# Fitting a minibinder to General stress protein 26

The binder covers a patch of General stress protein 26 from Planococcaceae where strands meet neighbouring helices and loops, and where aromatic and aliphatic side chains lie among charged ones. It is a 64-residue minibinder that meets this surface mainly through its second helix.

Target sequence: METLKEKVLSIIKDHKIGTMATLNGRHPYVRYMTFTNEDFTLYATTTEDSQKVYDLNENPYTHILLGYTKEDLDAPYLEITAKLSEVKDDTLKLKITNFFKDIFTSEDGDMVTLQFDPIRIKLMNDGEPQELKL

Starting binder: NLDKLFSMEEAEDYVYEVARELGMSKETPKEIWFQVVGRSFFVPKGPEQLITLREIEKIIKKFQ

Predicted starting complex, target first:
Amino acid sequence: METLKEKVLSIIKDHKIGTMATLNGRHPYVRYMTFTNEDFTLYATTTEDSQKVYDLNENPYTHILLGYTKEDLDAPYLEITAKLSEVKDDTLKLKITNFFKDIFTSEDGDMVTLQFDPIRIKLMNDGEPQELKL
Amino acid sequence: NLDKLFSMEEAEDYVYEVARELGMSKETPKEIWFQVVGRSFFVPKGPEQLITLREIEKIIKKFQ
Repeated sequence: METLKEKVLSIIKDHKIGTMATLNGRHPYVRYMTFTNEDFTLYATTTEDSQKVYDLNENPYTHILLGYTKEDLDAPYLEITAKLSEVKDDTLKLKITNFFKDIFTSEDGDMVTLQFDPIRIKLMNDGEPQELKL
Repeated sequence: NLDKLFSMEEAEDYVYEVARELGMSKETPKEIWFQVVGRSFFVPKGPEQLITLREIEKIIKKFQ
């Protein structure tokens, strides 16, 4: 029998693309993002110019929909509330950047590595919603 | 027009249509789409997430 934690981790590991909602002032923004993970922590990389559209100092909280696809409407998916921050550790930055090496190269300029620390994770579409409190 | 801007919905549809037209395996457009999402950019003053046809074609060419 697979536990809630095991189901959640499986979905995180199996799905590299999700949507992410943020606030810029009073205005919500939703975008597709590519992710990698270590355990329940999500990471992304982007160019420095793209990162500037995210106002981390104003509102670092974000909501991520992960595993939802139009190709299988019956599949379980995750609703993730997370705190967004910039990775400052050079070793971790290099590790995450290397994961995305097929997308970005040194010719793309300066890169920013983003970390998403989960606050709340809900497993959806697997019976009643199930909350994994962290 | 290689400078044409695609929304993410338009880009996804285009990737899968081209993959089908070129007879790519079912796994290939998923990888192309992953890279398209990664190369997309967000308009600073609006809600749009966009990518140019030029960028999409460059990514597709990697898999031909």

Nothing here is measured: all structures and binding outcomes are computational predictions. Each trial edits the parent, meaning the best design so far, and a variant replaces the parent only if it ranks higher.

## The first helix and the interface edges

Trial 1 combines M8->F and P47->I. Binder M8, in the first helix, rests against target Y32, while loop residue P47 grazes target Y29 and V30. How does the variant stack up against the parent?

Prediction: Behind it. No reliable pose emerges, so contacts cannot explain the loss or assign it to either edit.

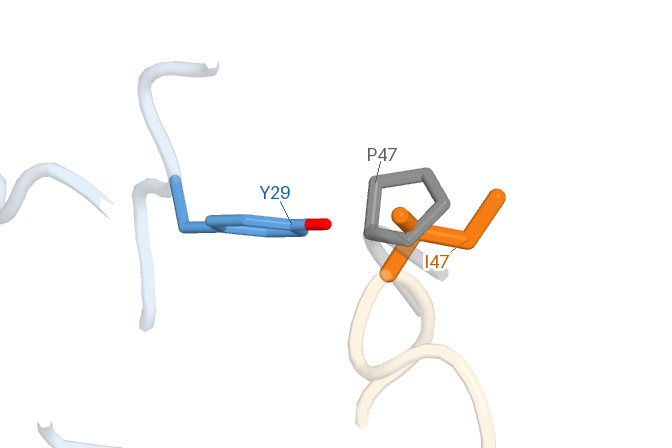
P47->I beside target Y29, with the old side chain gray, the new one orange and the target blue. Here and below, any dashes link polar atoms that lie close in one sampled model; the text goes by what most predictions agree on, which may be fewer bonds.

Trial 2 pairs P47->I with Q49->D. In the binder's loop, P47 skims target Y29 and V30, while Q49 lies against target R31 and Y32 and hydrogen-bonds to the Y32 backbone. Does the pair help, hurt or make no difference?

Prediction: It hurts. The pose is uncertain, but aspartate is shorter than glutamine and lacks its amide donor, so it may be unable to keep that bond.

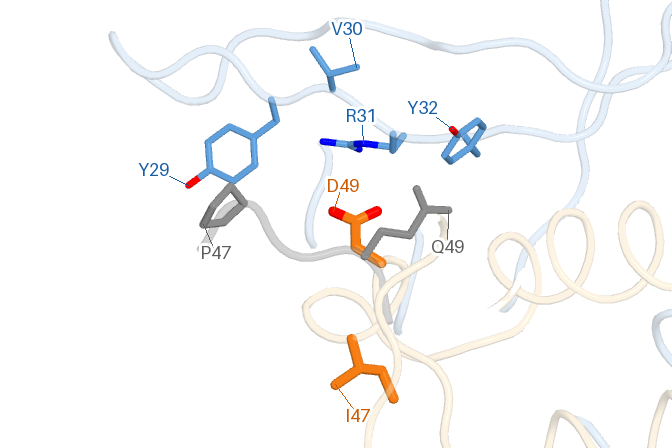
Q49->D and P47->I, laid onto the parent's pose, with target Y29, V30, R31 and Y32.

Trial 3 makes E12->F and R39->P. First-helix E12 lightly touches target Y32 and K70. Second-helix R39 leans on target I103 and forms a salt bridge with target D108. Is predicted affinity left intact?

Prediction: No, it drops, and the binder cannot be placed with confidence. Proline cannot form the salt bridge and may disturb the helix, though F12 could also contribute.

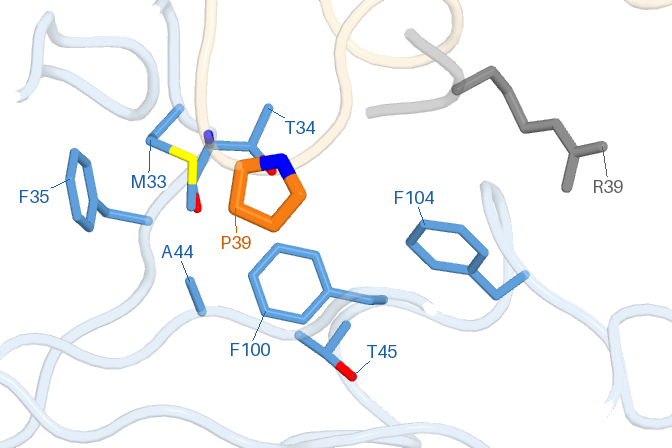
R39->P, laid onto the parent's pose, with target residues including M33, T34, F100 and F104.

## The second helix and its adjoining loop

Trial 4 makes D13->Y in the first helix and P44->S in the loop. Binder D13 only brushes target K70, as P44 does target V53. Is this variant better, worse or tied?

Prediction: Far better, and it becomes the parent. Y13 has no lasting target contact, while the S44 backbone hydrogen-bonds to target K52. The pose shifts: binder F41 gains target M20 and R31, binder F34 trades target F100 and I103 for F99, and binder W33 leaves target I17. Replacing proline frees a backbone amide and may let the loop settle differently, although neither edit is tested alone.

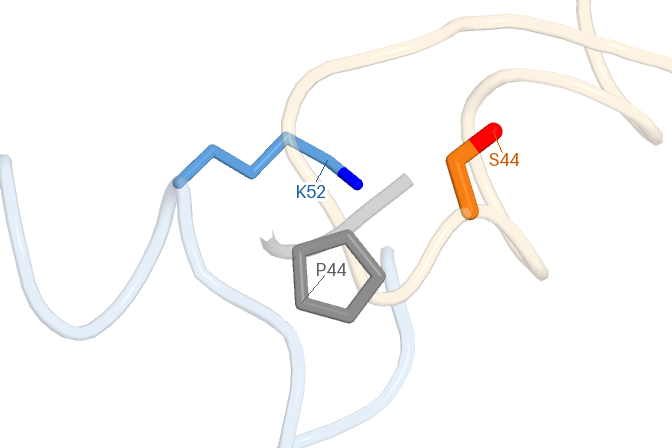
P44->S beside target K52, with the old binder laid onto the new pose.

Trial 5 makes P29->R and I's substitution for phenylalanine, F42->I, both in the second helix. P29 has no stable target contact. In the shifted pose, F42 touches target T45, T46, T47, I103, F104, D108 and M111, and its backbone bonds to T46 and T47. Would someone ordering this variant expect better or worse binding?

Prediction: Better, and both edits carry forward. R29 also lacks a stable contact. I42 keeps the backbone bonds and nestles among target T45, F100, I103, F104 and M111. Binder F34 and Q35 gain target I103, and binder V43 gains target D108. Compact, branched isoleucine may fit this largely hydrophobic pocket better, though an indirect effect of R29 remains possible.

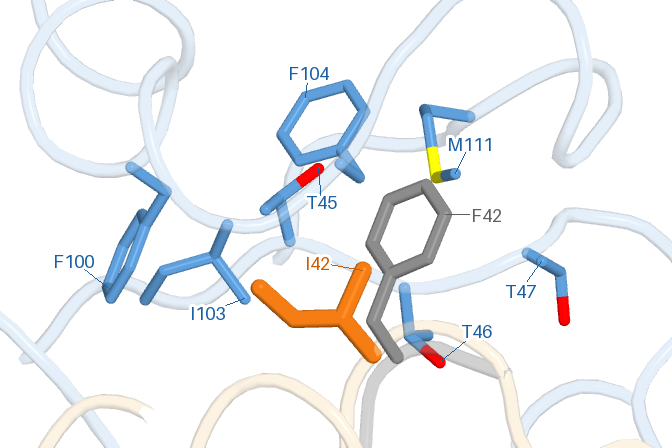
F42->I among target T45, T46, T47, F100, I103, F104 and M111.

Trial 6 makes F41->N and K45->G. Second-helix F41 sits against target M20, R31, M33, A44 and K52. Loop residue K45 touches target T47, forms a salt bridge with target D49 and shares a backbone bond with target Q51. Where does the variant stand against the parent?

Prediction: Behind it. N41 bonds to the target Y32 backbone but packs only against M33 and K52, and G45 merely grazes target Q51. Binder I42 loses its backbone bonds. Lost aromatic packing and the missing salt bridge are both plausible causes.

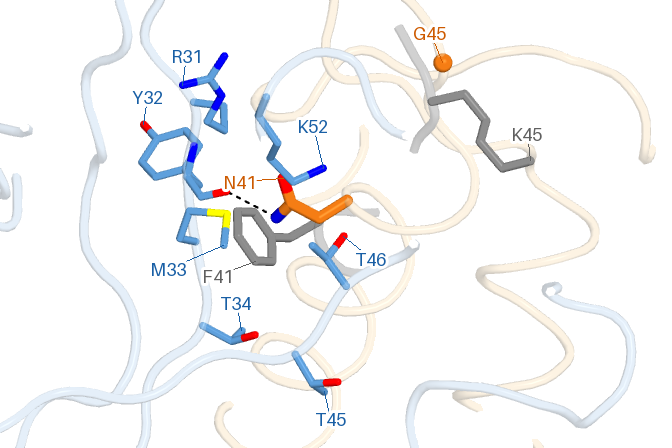
F41->N and K45->G with target residues including R31, Y32, M33 and K52.

Trial 7 makes M8->R and R39->Y. Binder M8 touches target Y32. Binder R39 pairs with target D108 and lies against target I103, now also bonding to its backbone. Are these edits helpful, harmful or neutral?

Prediction: Very harmful. There is no dependable pose. Tyrosine cannot replace the charge facing target D108, and arginine may suit target Y32 less well than methionine does.

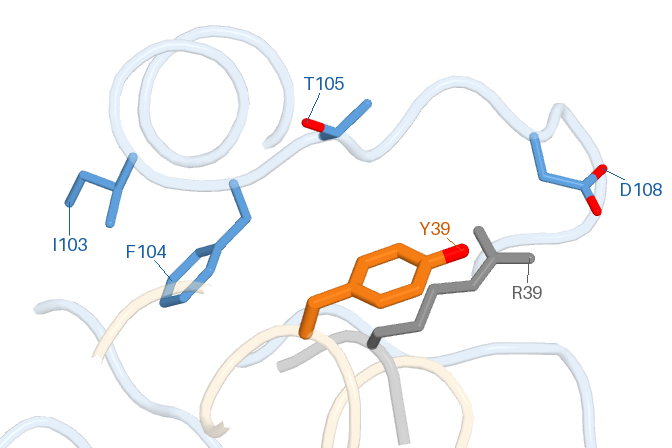
R39->Y with target I103, F104, T105 and D108.

## Along the target's strands

Trial 8 makes V37->M and Q49->L. Second-helix V37 tucks against target I17, Y32 and T34, while binder Q49 meets target R31 and Y32 and bonds to the Y32 backbone. Does modelled affinity stay the same?

Prediction: No, it falls sharply, and the pose is unresolved. Methionine may be too long for valine's space, and leucine's side chain cannot hydrogen-bond.

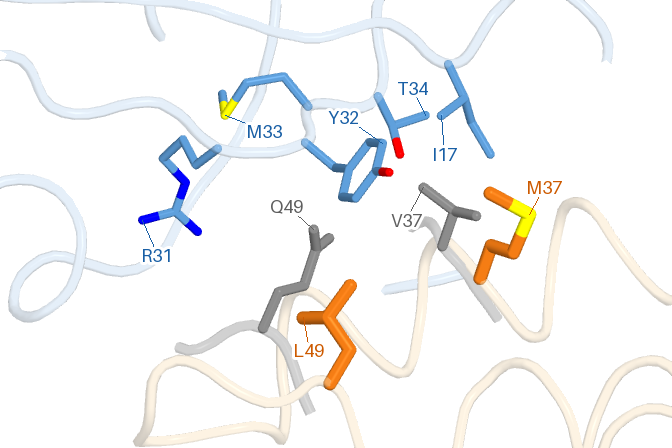
V37->M and Q49->L with target I17, R31, Y32, M33 and T34.

Trial 9 makes I42->M and V43->R at the end of the second helix. I42 occupies the pocket formed by target T45, F100, I103, F104 and M111, and V43 touches target D108. Which tag fits: better, worse or tie?

Prediction: Worse. M42 keeps the backbone bonds but swaps its packing against target M111 for T46. R43 only brushes target T47 and forms no salt bridge with D108. Binder S44 loses a backbone bond to target T47, suggesting that the longer side chains unsettle the adjoining loop.

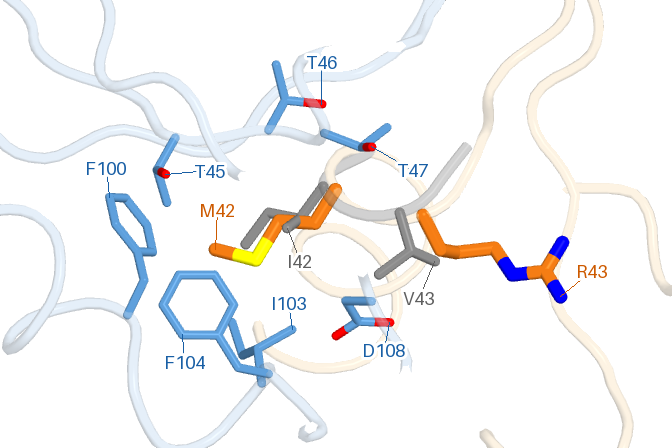
I42->M and V43->R with target residues including T45, T47, F104 and D108.

Trial 10 makes F41->A and Q49->V. Binder F41 spans target M20, R31, M33, A44 and K52, and binder Q49 engages target R31 and Y32. As a candidate to order, is this expected to bind better or worse than the parent?

Prediction: Worse. A41 retains its backbone bonds but packs only against target M33. V49 keeps target R31 and loses Y32, hydrogen bond included. The smaller side chains probably leave this strand surface poorly covered.

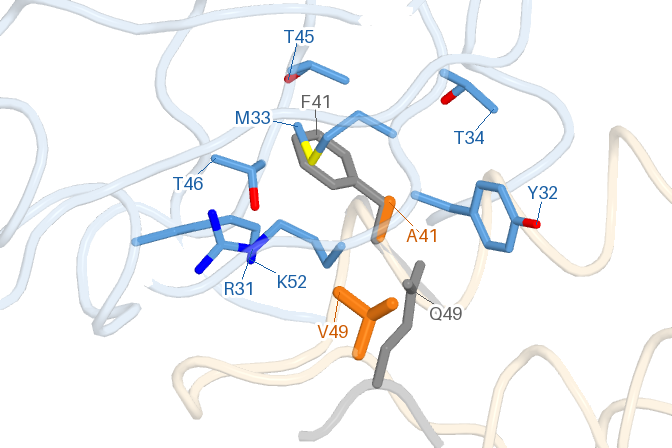
F41->A and Q49->V with target residues including R31, Y32, M33 and K52.

Trial 11 makes E12->Q and V37->K. Binder E12 just reaches target K70, whereas V37 fits against target I17, Y32 and T34. How does the variant compare with the parent?

Prediction: Far behind it, with no trustworthy pose. Lysine is the likelier cause, since it puts a long, charged side chain where a small nonpolar one sits, but its effect is not isolated.

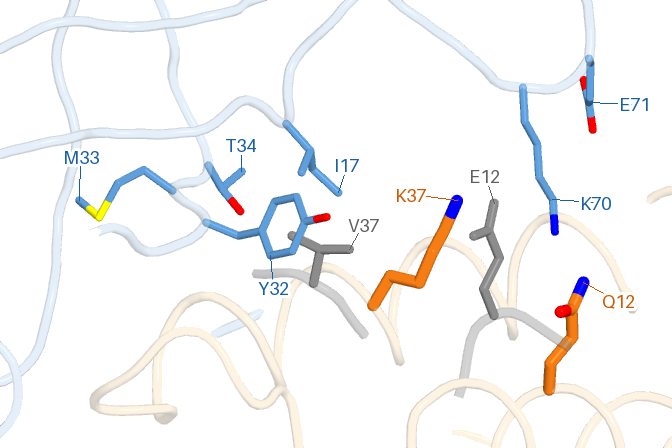
V37->K and E12->Q with target I17, Y32, M33, T34, K70 and E71.

## The pocket beside target F104

Trial 12 makes I42->R and K62->T. Binder I42 fills the pocket beside target F104, and K62, in the third helix, bonds to the backbone of target D102. Do the edits help, hurt or change nothing?

Prediction: They hurt. R42 preserves the backbone bonds but packs only against target F104, and T62 makes no persistent contact. A charged group probably suits this pocket poorly, and losing the bond to target D102 may add to the cost.

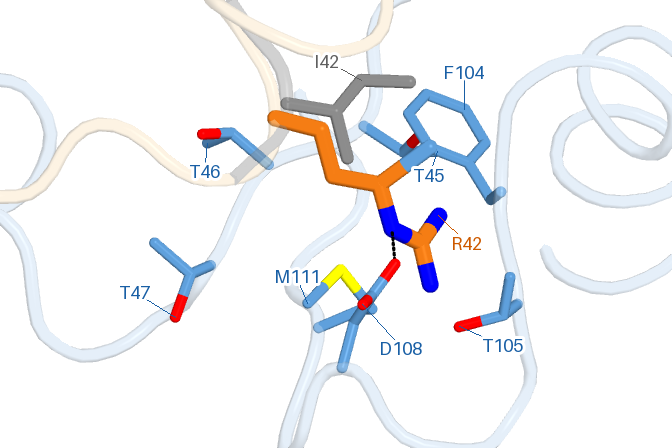
I42->R with target residues including T46, T47, F104 and M111.

Trial 13 makes F41->Q and I42->F. Binder F41 covers the patch around target M20 and M33, beside I42 in its pocket, and both bond through their backbones to target T46. Is computed affinity preserved?

Prediction: No, it drops steeply. Q41 hydrogen-bonds to target T34 and the T45 backbone but gives up M20, R31, A44 and K52. F42 contacts much of the pocket yet lacks the backbone bonds to target T46 and T47. The new polar contacts apparently cannot repay the lost packing and backbone pairing.

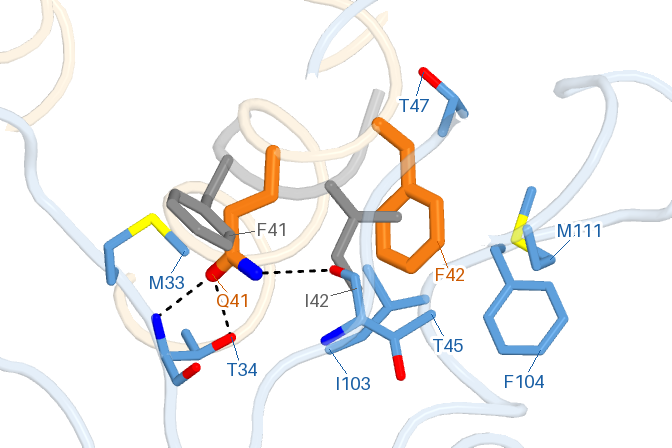
F41->Q and I42->F with target residues including M33, T34, T45 and F104.

Trial 14 makes Q35->K and I42->A. Second-helix Q35 rests on target I103, which also lines the pocket around binder I42. Better, worse or a tie?

Prediction: Worse. K35 only skims target D102. A42 keeps the backbone bonds but none of the packing, which suggests that the pocket needs filling too, though K35 may share the blame.

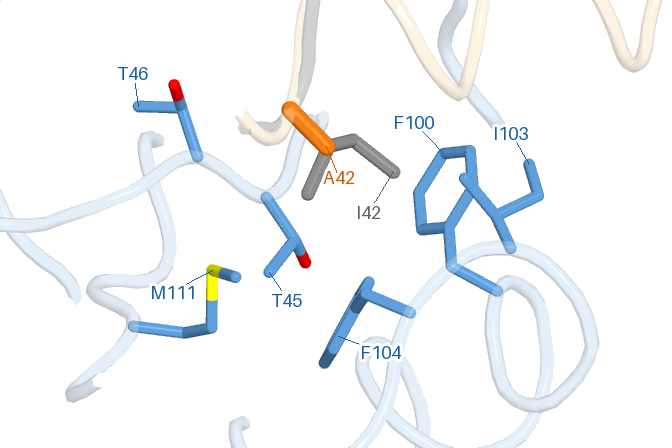
I42->A with target T45, T46, F100, I103, F104 and M111.

Trial 15 makes I42->D and K62->H. Binder I42 contacts the nonpolar target residues F100, I103, F104 and M111, and K62 bonds to the target D102 backbone. If ordered, should this variant be expected to bind better or worse?

Prediction: Far worse. No convincing pose is found. Burying a carboxylate among hydrophobic residues, near target D108, is probably costly, and histidine may lack lysine's reach.

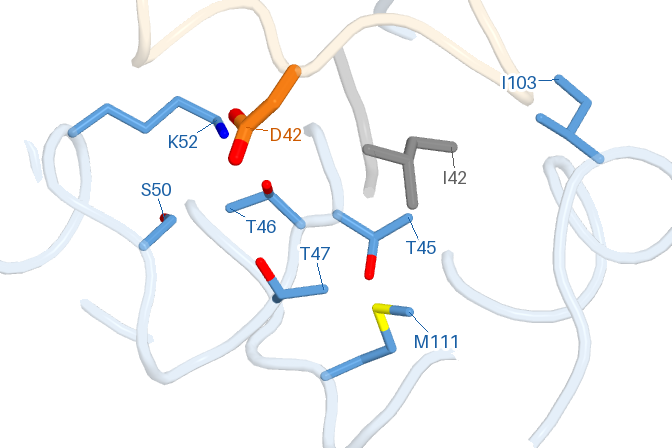
I42->D, laid onto the parent's pose, with target residues including T45, T47, I103 and M111.

## The charged rim

Trial 16 makes M8->V and R39->H. Binder M8 lies on target Y32, while R39 contacts target I103 and pairs with target D108. How does the variant measure up to the parent?

Prediction: Far behind it. V8 has no steady partner, and H39 bonds to the target T105 backbone in place of arginine's contacts. Binder F34 also loses target I103. Shorter, mostly neutral histidine seems a poor substitute in the salt bridge, though losing target Y32 may matter too.

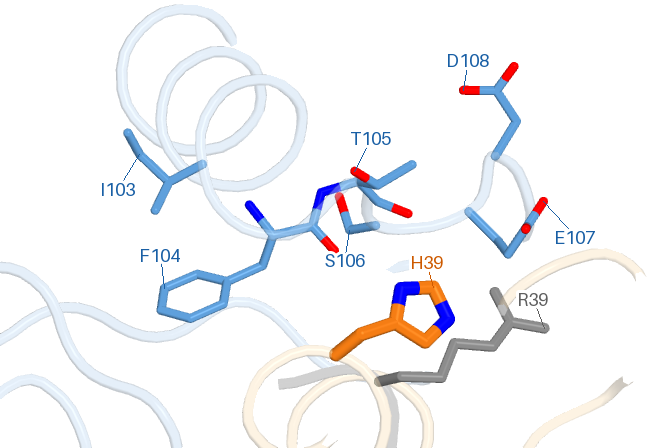
R39->H with target residues I103 through D108.

Trial 17 makes K45->R and Q49->R in the binder's loop. K45 engages target T47, D49 and Q51, while binder Q49 meets target R31 and bonds to the Y32 backbone. Does predicted affinity remain intact?

Prediction: No, it falls a long way, and the binder's placement is uncertain. R45 conserves the charge, so R49 approaching positively charged target R31 is the more plausible problem, but no contacts confirm this.

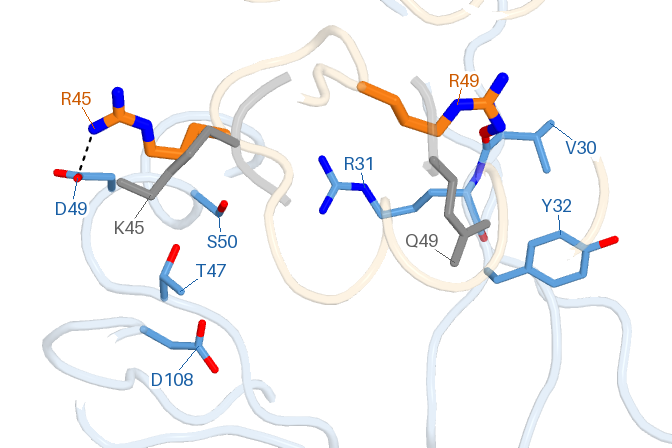
K45->R and Q49->R with target residues including R31, Y32, T47 and D49.

## The whole interface

The best design comes from trial 5. It carries D13->Y, P29->R, F42->I and P44->S, has a confidently modelled interface and is predicted to bind far better than the start.

Final binder: NLDKLFSMEEAEYYVYEVARELGMSKETRKEIWFQVVGRSFIVSKGPEQLITLREIEKIIKKFQ

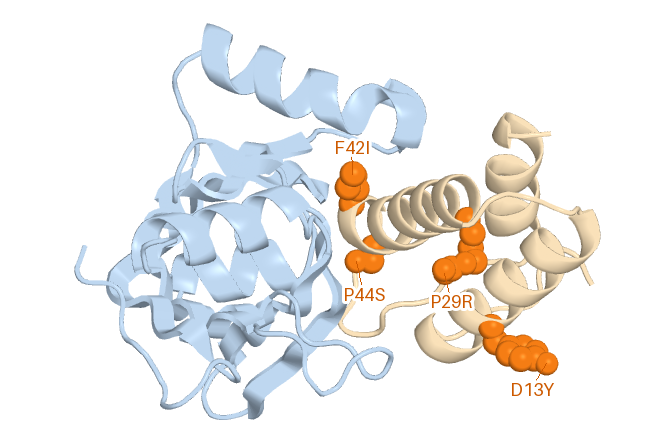
The final complex, with the target pale blue, the binder pale orange and side chains that differ from the start as orange spheres.

Because the edits come in pairs, preferences at single positions are inferences. The predictions favor a hydrophobic centre on the binder's second helix: small V37 against target I17, Y32 and T34, aromatic F41 across target M20, R31 and M33, and branched I42 in the pocket beside target F104. Binder F34 adds broad packing but is never varied. Backbone bonds to target T46, T47 and K52 hold the helix end and loop, where serine appears preferable to proline at binder position 44.

Around that centre, the predictions favor keeping binder R39 opposite target D108, K45 opposite target D49, M8 and Q49 against target Y32, and possibly K62 by target D102. On the binder, they argue against longer side chains at 37, small or polar ones at 41, charged, tiny or bulkier ones at 42, and edits that give up the rim's salt bridges or the hydrogen bond from Q49.